The starting design was an 80-residue minibinder, modelled with its first helix lying across a largely helical face of shikimate kinase from Gloeobacter violaceus.

Target: MLKGVSLYLVGMMGSGKSTVGRLLAEKLGYGFVDLDALIEQVSGKRVGEIFEREGEAVFRDLESRVLAEVSAYTRLVVATGGGVVLARRNWGYLHHGVVVWLDADIETLLGRVEHEPGTRPLLAGGDRHLRLVELLGERARLYAQADVRVSAAGLPPAVAEETLRCLAARLAEDSAP

Starting design: MSKEDKKMVIVALKALEEGGQIGASFLKKAIKLLKLLLGIEDDEEAIEKIKEKLEINEDGDVVIPNKYLYDAIIKYLESQ

Co-folded model of the target and the binder:
């Protein structure tokens, strides 16, 4: 139905972008790319190491450069980092495909983040709940610029099916005479 | 291999392994990639190579075959 147009998943850390993205790729017959993993391959460093040793600005520049390169390819579902929406130029690259916001509430995000501690630099140290509220407050209006918004509160297979329904509805709107 | 060339090759390899294709609207990217992989200096020569390989994929798009680009990357990396 998407005719090879790539999908870009945006949303907060803990929203299930990679898990839902893999399911979407399977259902569409697309490949799957995790942008942060690709950044690690290009740099030879883990995301946490880049943040710690070189800083967020260096990471964001590398993120934009890798995204630009990926955006020339079709038939991919791309899971992006939670902060990809911060750089204005990234929106030009994201719109080479269809942008889907996986929208999870704070309770859902907190539950998922607590089971995956460790390598999320922006949540390191201190009050994770307050930090998540702050980050979402800063980013929600940017995520809202996505083409499609899907609740990520359900189980990953249900979220993937809802995403496909929303994409189909959006494509029907764009094709209407 | 420069940082930019390394980035381009690593991303291309991953995208093509996943079955991705360079979209028709990104001909400039295809030219740049093929010039690197095949050691071609002249844009017109790269364009002629692209024209020789164009196919229509299952979406009806005109593309350079995924296998051709993938094989070119592997050969390039073996020469490095």
């Amino acid at each position: 139905m998407l005719k090879g147009v790539s999908l870009y998943l945006v949303g907060m850390m803990g929203s299930g972008k990679s898990t839902v993205g893999r399911l979407l790729a399977e259902k569409l017959g697309y490949g799957f790319v995790d942008l942060d993993a690709l950044i690690e391959q290009v740099s030879g460093k883990r995301v946490g190491e880049i943040f710690e040793r070189e800083g967020e600005a260096v990471f964001r520049d590398l993120e934009s450069r890798v995204l630009a390169e990926v955006s020339a390819y079709t038939r991919l579902v791309v899971a992006t980092g939670g902060g990809v929406v911060l750089a204005r130029r990234n929106w030009g690259y994201l719109h080479h495909g269809v942008v889907v916001w996986l929208d999870a509430d704070i309770e859902t995000l907190l539950g998922r983040v607590e089971h995956e501690p460790g390598t999320r630099p922006l949540l390191a140290g201190g009050d994770r709940h307050l930090r998540l509220v702050e980050l979402l407050g800063e980013r929600a209006r940017l995520y809202a610029q996505a083409d499609v918004r899907v609740s990520a509160a359900g189980l990953p297979p249900a979220v993937a099916e809802e995403t496909l329904r929303c994409l189909a509805a959006r494509l029907a709107e764009d094709s209407a005479p | 291999m420069s940082k930019e060339d390394k980035k381009m090759v690593i991303v291309a390899l991953k995208a093509l392994e996943e079955g991705g294709q360079i979209g028709a609207s990104f001909l400039k990217k295809a030219i740049k990639l093929l010039k690197l992989l095949l050691g071609i200096e002249d844009d017109e020569e790269a364009i002629e190579k692209i024209k020789e390989k164009l196919e229509i994929n299952e979406d009806g798009d005109v593309v350079i075959p995924n296998k051709y680009l993938y094989d070119a990357i592997i050969k390039y990396l073996e020469s490095q």

Along that helix, Val11 sat against target Leu38, Glu69 and Val70, while Ala15 and Leu16 met target Tyr73. The following loop hydrogen-bonded to the target's backbone, and salt bridges reached target Arg65, Glu69 and Arg75. All structures and outcomes here were computed, and none was confirmed by experiment. Each variant was made from, and compared with, the best design so far; replacements were kept only where stated.

The first variant changed binder valine 11 to leucine, glutamate 18 to tryptophan and lysine 29 to tyrosine. Val11 had occupied the patch just described, Glu18 had touched target Gly31 and Phe32, and Lys29 had paired with target Glu69. Predicted binding fell sharply. No reliable pose emerged, so crowding and the loss of a salt bridge were only possible explanations.

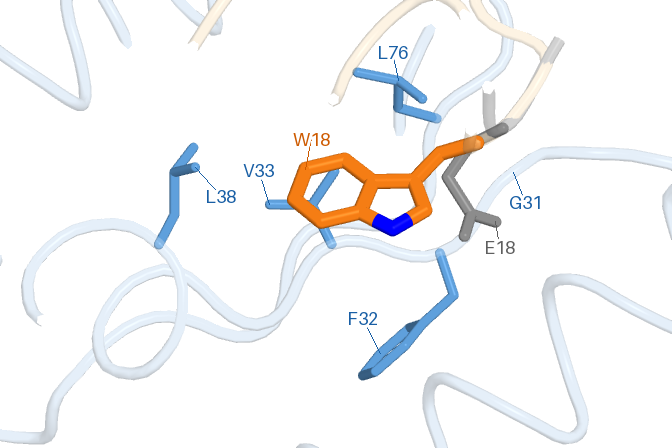
Glutamate 18 to tryptophan near target Gly31 and Phe32, with the old side chain gray, the new one orange and target residues blue. Each close-up shows one of several predicted models, with close polar atoms joined by dashes; the discussion ignores those that don't recur across predictions.

Next, binder lysine 3 went to glutamate and lysine 7 to isoleucine. Lys3 had lacked a steady partner, while Lys7 had lain against target Val42 and the similarly charged Arg65. Predicted binding improved slightly, and both replacements were kept. Glu3 formed a salt bridge with target Arg65, and Ile7 touched target Val42, Arg65, Val66 and Glu69. Better charge matching and broader packing may both have contributed.

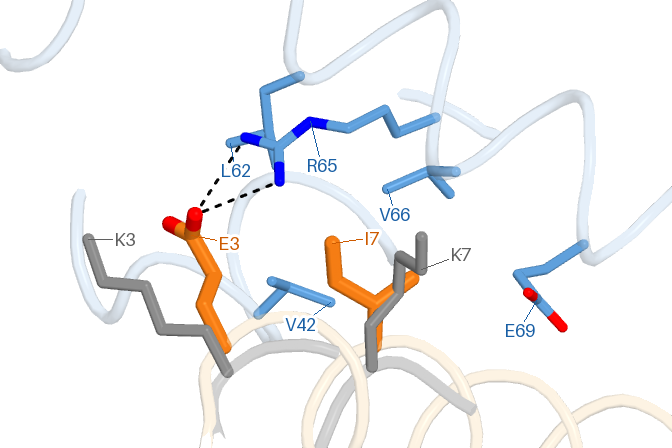
Lysine 7 to isoleucine and lysine 3 to glutamate, with target Val42, Arg65 and Val66.

Another variant changed binder alanine 15 to lysine, glutamate 18 to glutamine and glutamine 21 to methionine. Ala15 had rested on target Tyr73, Glu18 had hydrogen-bonded to target Gly31 and Phe32, and Gln21 to target Thr74. The modelled interaction became much weaker, and the binder could not be placed with confidence. A long, charged lysine may have fitted poorly in alanine's space, though its effect was not isolated.

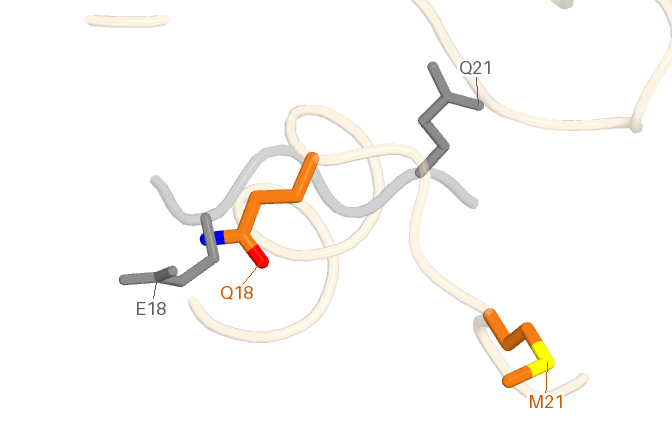
Glutamate 18 to glutamine and glutamine 21 to methionine, with the old binder laid onto the new pose.

Binder isoleucine 10, which touched target Gln41 and Val42, was changed to leucine. Predicted binding was essentially unchanged. Leu10 retained only Val42, while binder Val11 regained a contact with target Leu38, suggesting an even trade in packing.

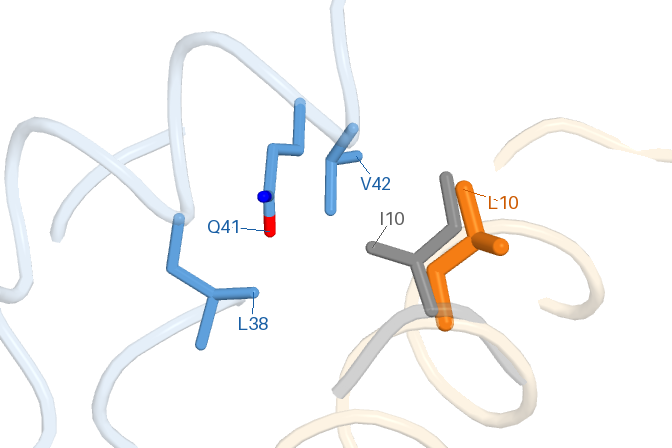
Isoleucine 10 to leucine beside target Leu38, Gln41 and Val42.

The same isoleucine 10, against target Gln41 and Val42, was then changed to phenylalanine. The modelled interaction stayed about as strong. Phe10 met target Val42 and binder Val11 gained packing, but binder Lys6 and Glu58 lost polar contacts. Position 10 appeared to accept different hydrophobic shapes.

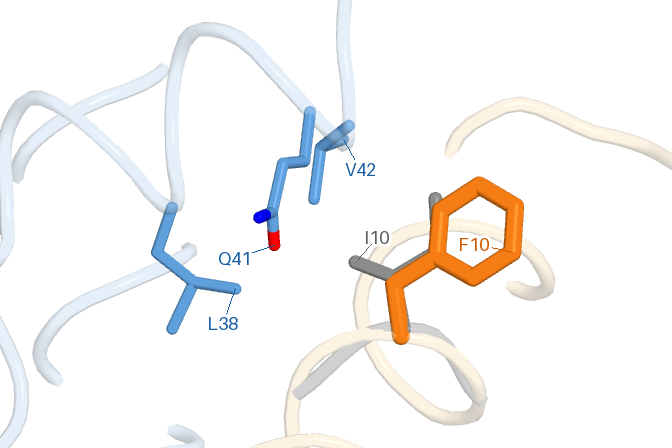
Isoleucine 10 to phenylalanine beside target Leu38, Gln41 and Val42.

Binder methionine 8 to asparagine was combined with glycine 20 to asparagine and glycine 23 to valine. Met8 had grazed target Glu69, Gly20 target Tyr73, Thr74 and Leu76, and Gly23 target Ala72. Predicted binding was greatly reduced, leaving no dependable pose. Glycine permits backbone angles that valine resists, so the loop may have been distorted; asparagine may also have destabilized the helix.

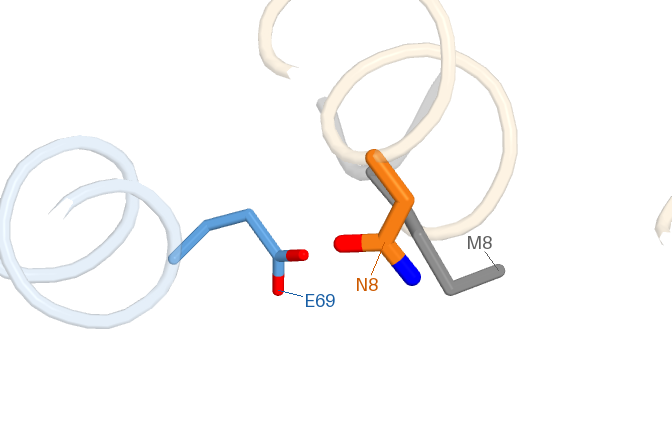
Methionine 8 to asparagine near target Glu69.

A further variant changed binder glutamate 4 to tryptophan, isoleucine 7 to valine and glutamine 21 to valine. Glu4 had paired with target Arg65, Ile7 had nestled beside that arginine, and Gln21 had bonded to target Thr74. The combination was expected to hurt binding badly. Trp4 lay against Arg65, but the salt bridges from binder positions 3 and 4 disappeared, and Val7 reached only target Val42 and Val66. Val21 preserved the backbone bonds, so the losses around Arg65 offered a likelier explanation.

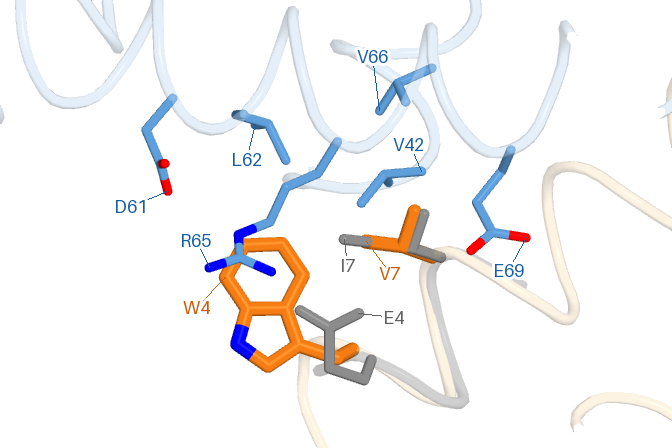
Isoleucine 7 to valine and glutamate 4 to tryptophan, with target Val42, Arg65 and Val66.

Binder glutamine 21, hydrogen-bonded to target Thr74, was next changed to serine alone. Predicted binding held about level. Ser21 made the same bonds, presumably because they came from its backbone and did not require a long side chain.

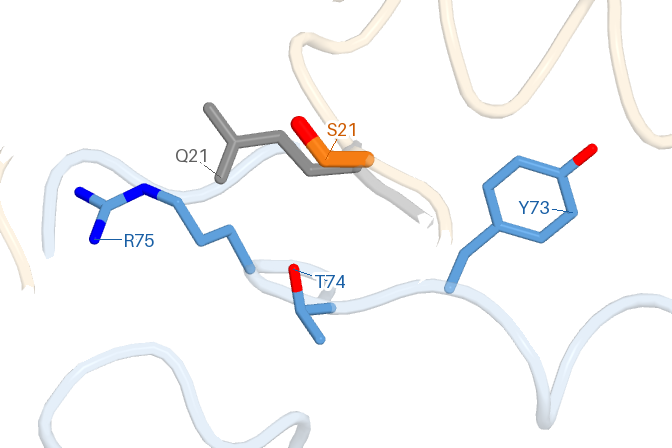
Glutamine 21 to serine beside target Tyr73, Thr74 and Arg75.

Binder aspartate 59, a loop residue touching target Lys3 and paired with target Arg75, was changed to asparagine. This made little difference to predicted binding. Asn59 gave up the salt bridge but hydrogen-bonded to the backbone of target Lys3, which may have compensated.

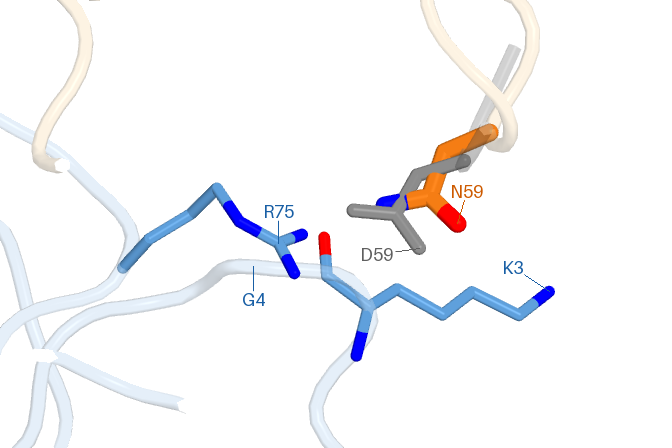
Aspartate 59 to asparagine near target Lys3, Gly4 and Arg75.

Back in the first helix, binder leucine 16, which leaned on target Tyr73, was changed to valine. The modelled interaction grew slightly stronger, and the replacement was carried forward. Val16 only brushed the tyrosine, so the contacts did not explain the gain.

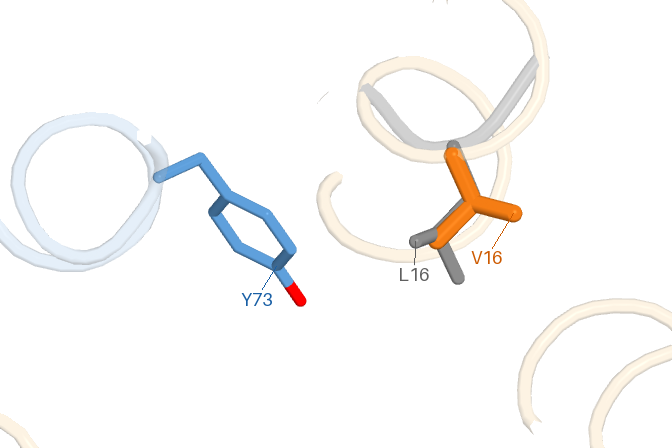
Leucine 16 to valine beside target Tyr73.

Binder alanine 12 to arginine came with glutamate 58 to threonine. Ala12 had lightly touched target Tyr73, and Glu58 had formed a salt bridge with target Arg75. Predicted binding dropped steeply, and no trustworthy pose remained. That bridge had vanished harmlessly in the Phe10 variant, making the bulky arginine the likelier cause.

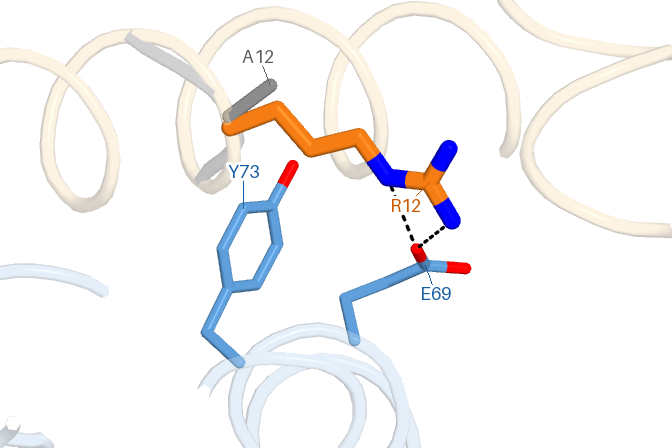
Alanine 12 to arginine near target Glu69 and Tyr73.

The next variant changed binder glutamate 18 to glutamine and glycine 20 to alanine. Glu18 had bonded to target Gly31 and Phe32, while Gly20 had skimmed target Tyr73, Thr74 and Leu76. Predicted binding was about the same. Gln18 lost the backbone bond to Gly31 but kept the bond to Phe32, and Ala20 settled against Tyr73 and Leu76. The charge at position 18 therefore seemed dispensable, at least in this pairing.

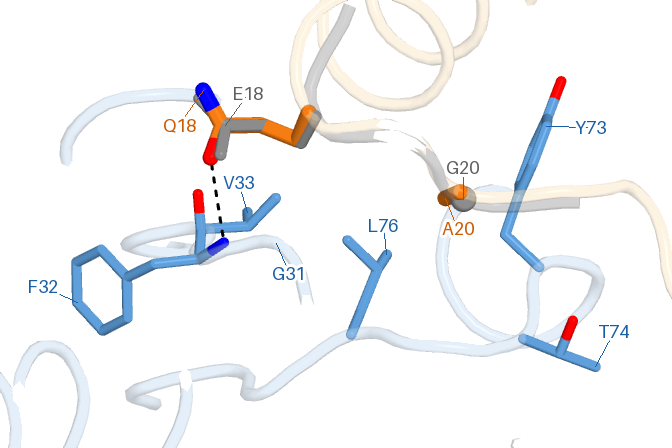
Glutamate 18 to glutamine and glycine 20 to alanine, with target Gly31, Phe32, Tyr73 and Leu76.

Binder glutamate 58 then went to tryptophan and aspartate 59 to glutamate. Both old residues had formed salt bridges with target Arg75. The modelled interaction was neither appreciably stronger nor weaker. Trp58 found no stable partner and Glu59 scarcely reached target Lys3 and Arg75, suggesting that these bridges contributed little.

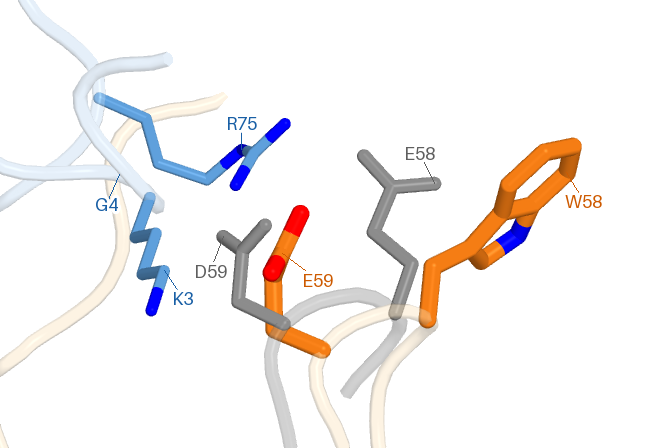
Aspartate 59 to glutamate and glutamate 58 to tryptophan near target Lys3 and Arg75.

Another variant changed binder isoleucine 7 to tyrosine, valine 11 to tryptophan and isoleucine 22 to tryptophan. Ile7 and Val11 had fitted against the target helices bearing Leu38, Val42, Val66 and Val70, and Ile22 against target Tyr73. Predicted binding was far weaker, with the binder's placement uncertain. The large rings may together have kept the helix from seating.

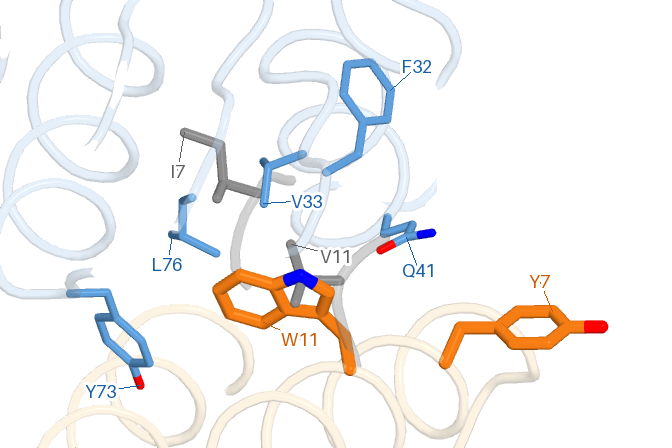
Valine 11 to tryptophan and isoleucine 7 to tyrosine, with the old binder laid onto the new pose near target Phe32, Gln41 and Tyr73.

Binder aspartate 59, still contacting target Lys3 and Arg75, was changed to glutamine. Predicted binding hardly moved. Gln59 hydrogen-bonded to Arg75 in place of the salt bridge, and binder Glu58 lost its own bridge, again suggesting little need for charge here.

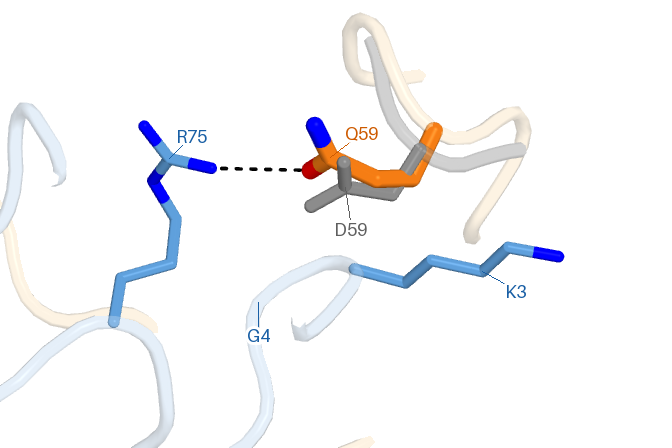
Aspartate 59 to glutamine near target Lys3, Gly4 and Arg75.

Binder glutamate 3 to tryptophan was joined by glutamine 21 to phenylalanine and isoleucine 22 to tyrosine. The old residues had contacted target Arg65, Thr74 and Tyr73, respectively. The modelled interaction got weaker. Trp3 moved onto target Val42 and Ser43, leaving binder Glu4 to pair with Arg65; Phe21 added contact with target Arg75, and Tyr22 with target Ala72. However, binder Glu18 lost its backbone bond to target Gly31, and binder Lys29 its contact with Ala72, so the added bulk may have disturbed the fit.

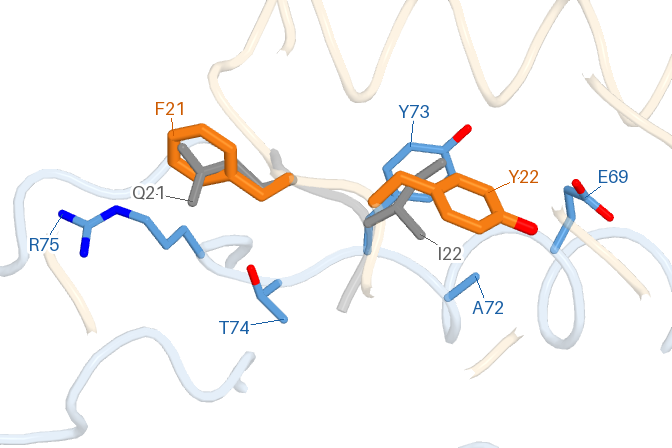
Glutamine 21 to phenylalanine and isoleucine 22 to tyrosine beside target Ala72, Tyr73, Thr74 and Arg75.

A further variant changed binder isoleucine 10 to leucine, glutamine 21 to glutamate and phenylalanine 26 to serine. Ile10 had touched target Gln41 and Val42, Gln21 target Thr74, and Phe26 target Ala72 and His96. Predicted binding improved, and all three replacements were kept. Leu10 rested on Val42, Glu21 held the Thr74 bonds while lying against target Arg75, and Ser26 hydrogen-bonded to the backbone of Ala72. Leu10 alone had been neutral, so the loop replacements probably mattered more, although their effects could not be separated.

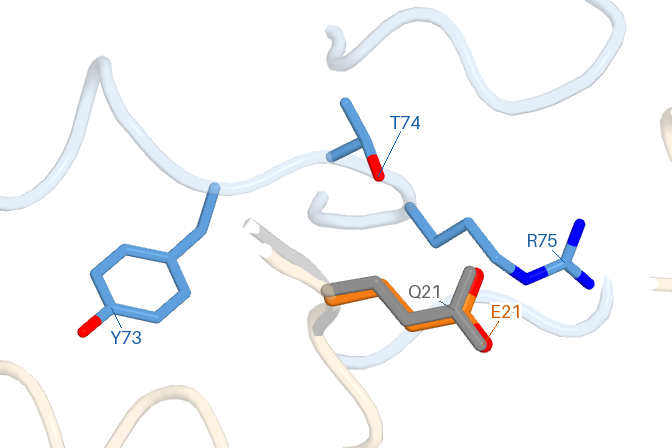
Glutamine 21 to glutamate beside target Tyr73, Thr74 and Arg75.

That variant was the best overall. It differed from the start by Glu3, Ile7, Leu10, Val16, Glu21 and Ser26, and had much stronger predicted binding and a confidently modelled interface.

Final design: MSEEDKIMVLVALKAVEEGGEIGASSLKKAIKLLKLLLGIEDDEEAIEKIKEKLEINEDGDVVIPNKYLYDAIIKYLESQ

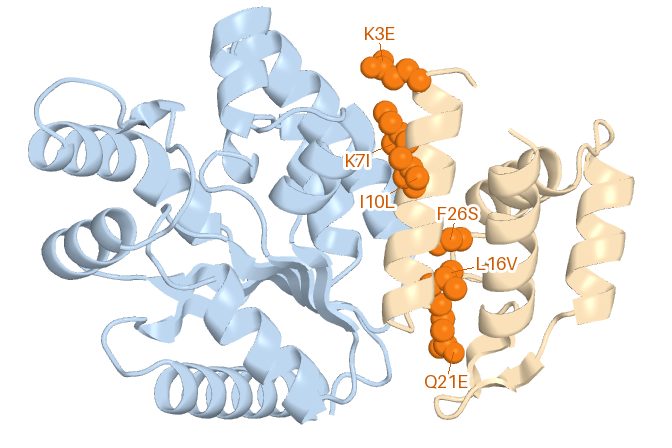
The final complex, with the target pale blue, the binder pale orange and side chains that differ from the start as orange spheres.

For this target, the predictions favored a binder helix with medium-sized hydrophobic residues, Ile7 and Val11, against target Leu38, Val42, Val66 and Val70, and small alanines at binder positions 12 and 15 beside target Tyr73. They favored an acidic residue near target Arg65 and retained binder Lys29 opposite target Glu69. Hydrogen bonds from binder positions 18, 21 and 26 reached the backbone of target Phe32, Thr74 and Ala72, with glutamate, glutamate and serine the best combination tried. Binder position 10 accepted several hydrophobic side chains, and positions 58 and 59 seemed not to depend on salt bridges. The changes to avoid, all inferred from combined replacements, were large rings at binder positions 7, 11 and 22, long cationic side chains at 12 and 15, loss of both loop glycines at 20 and 23, and leaving target Arg65 without an acidic partner.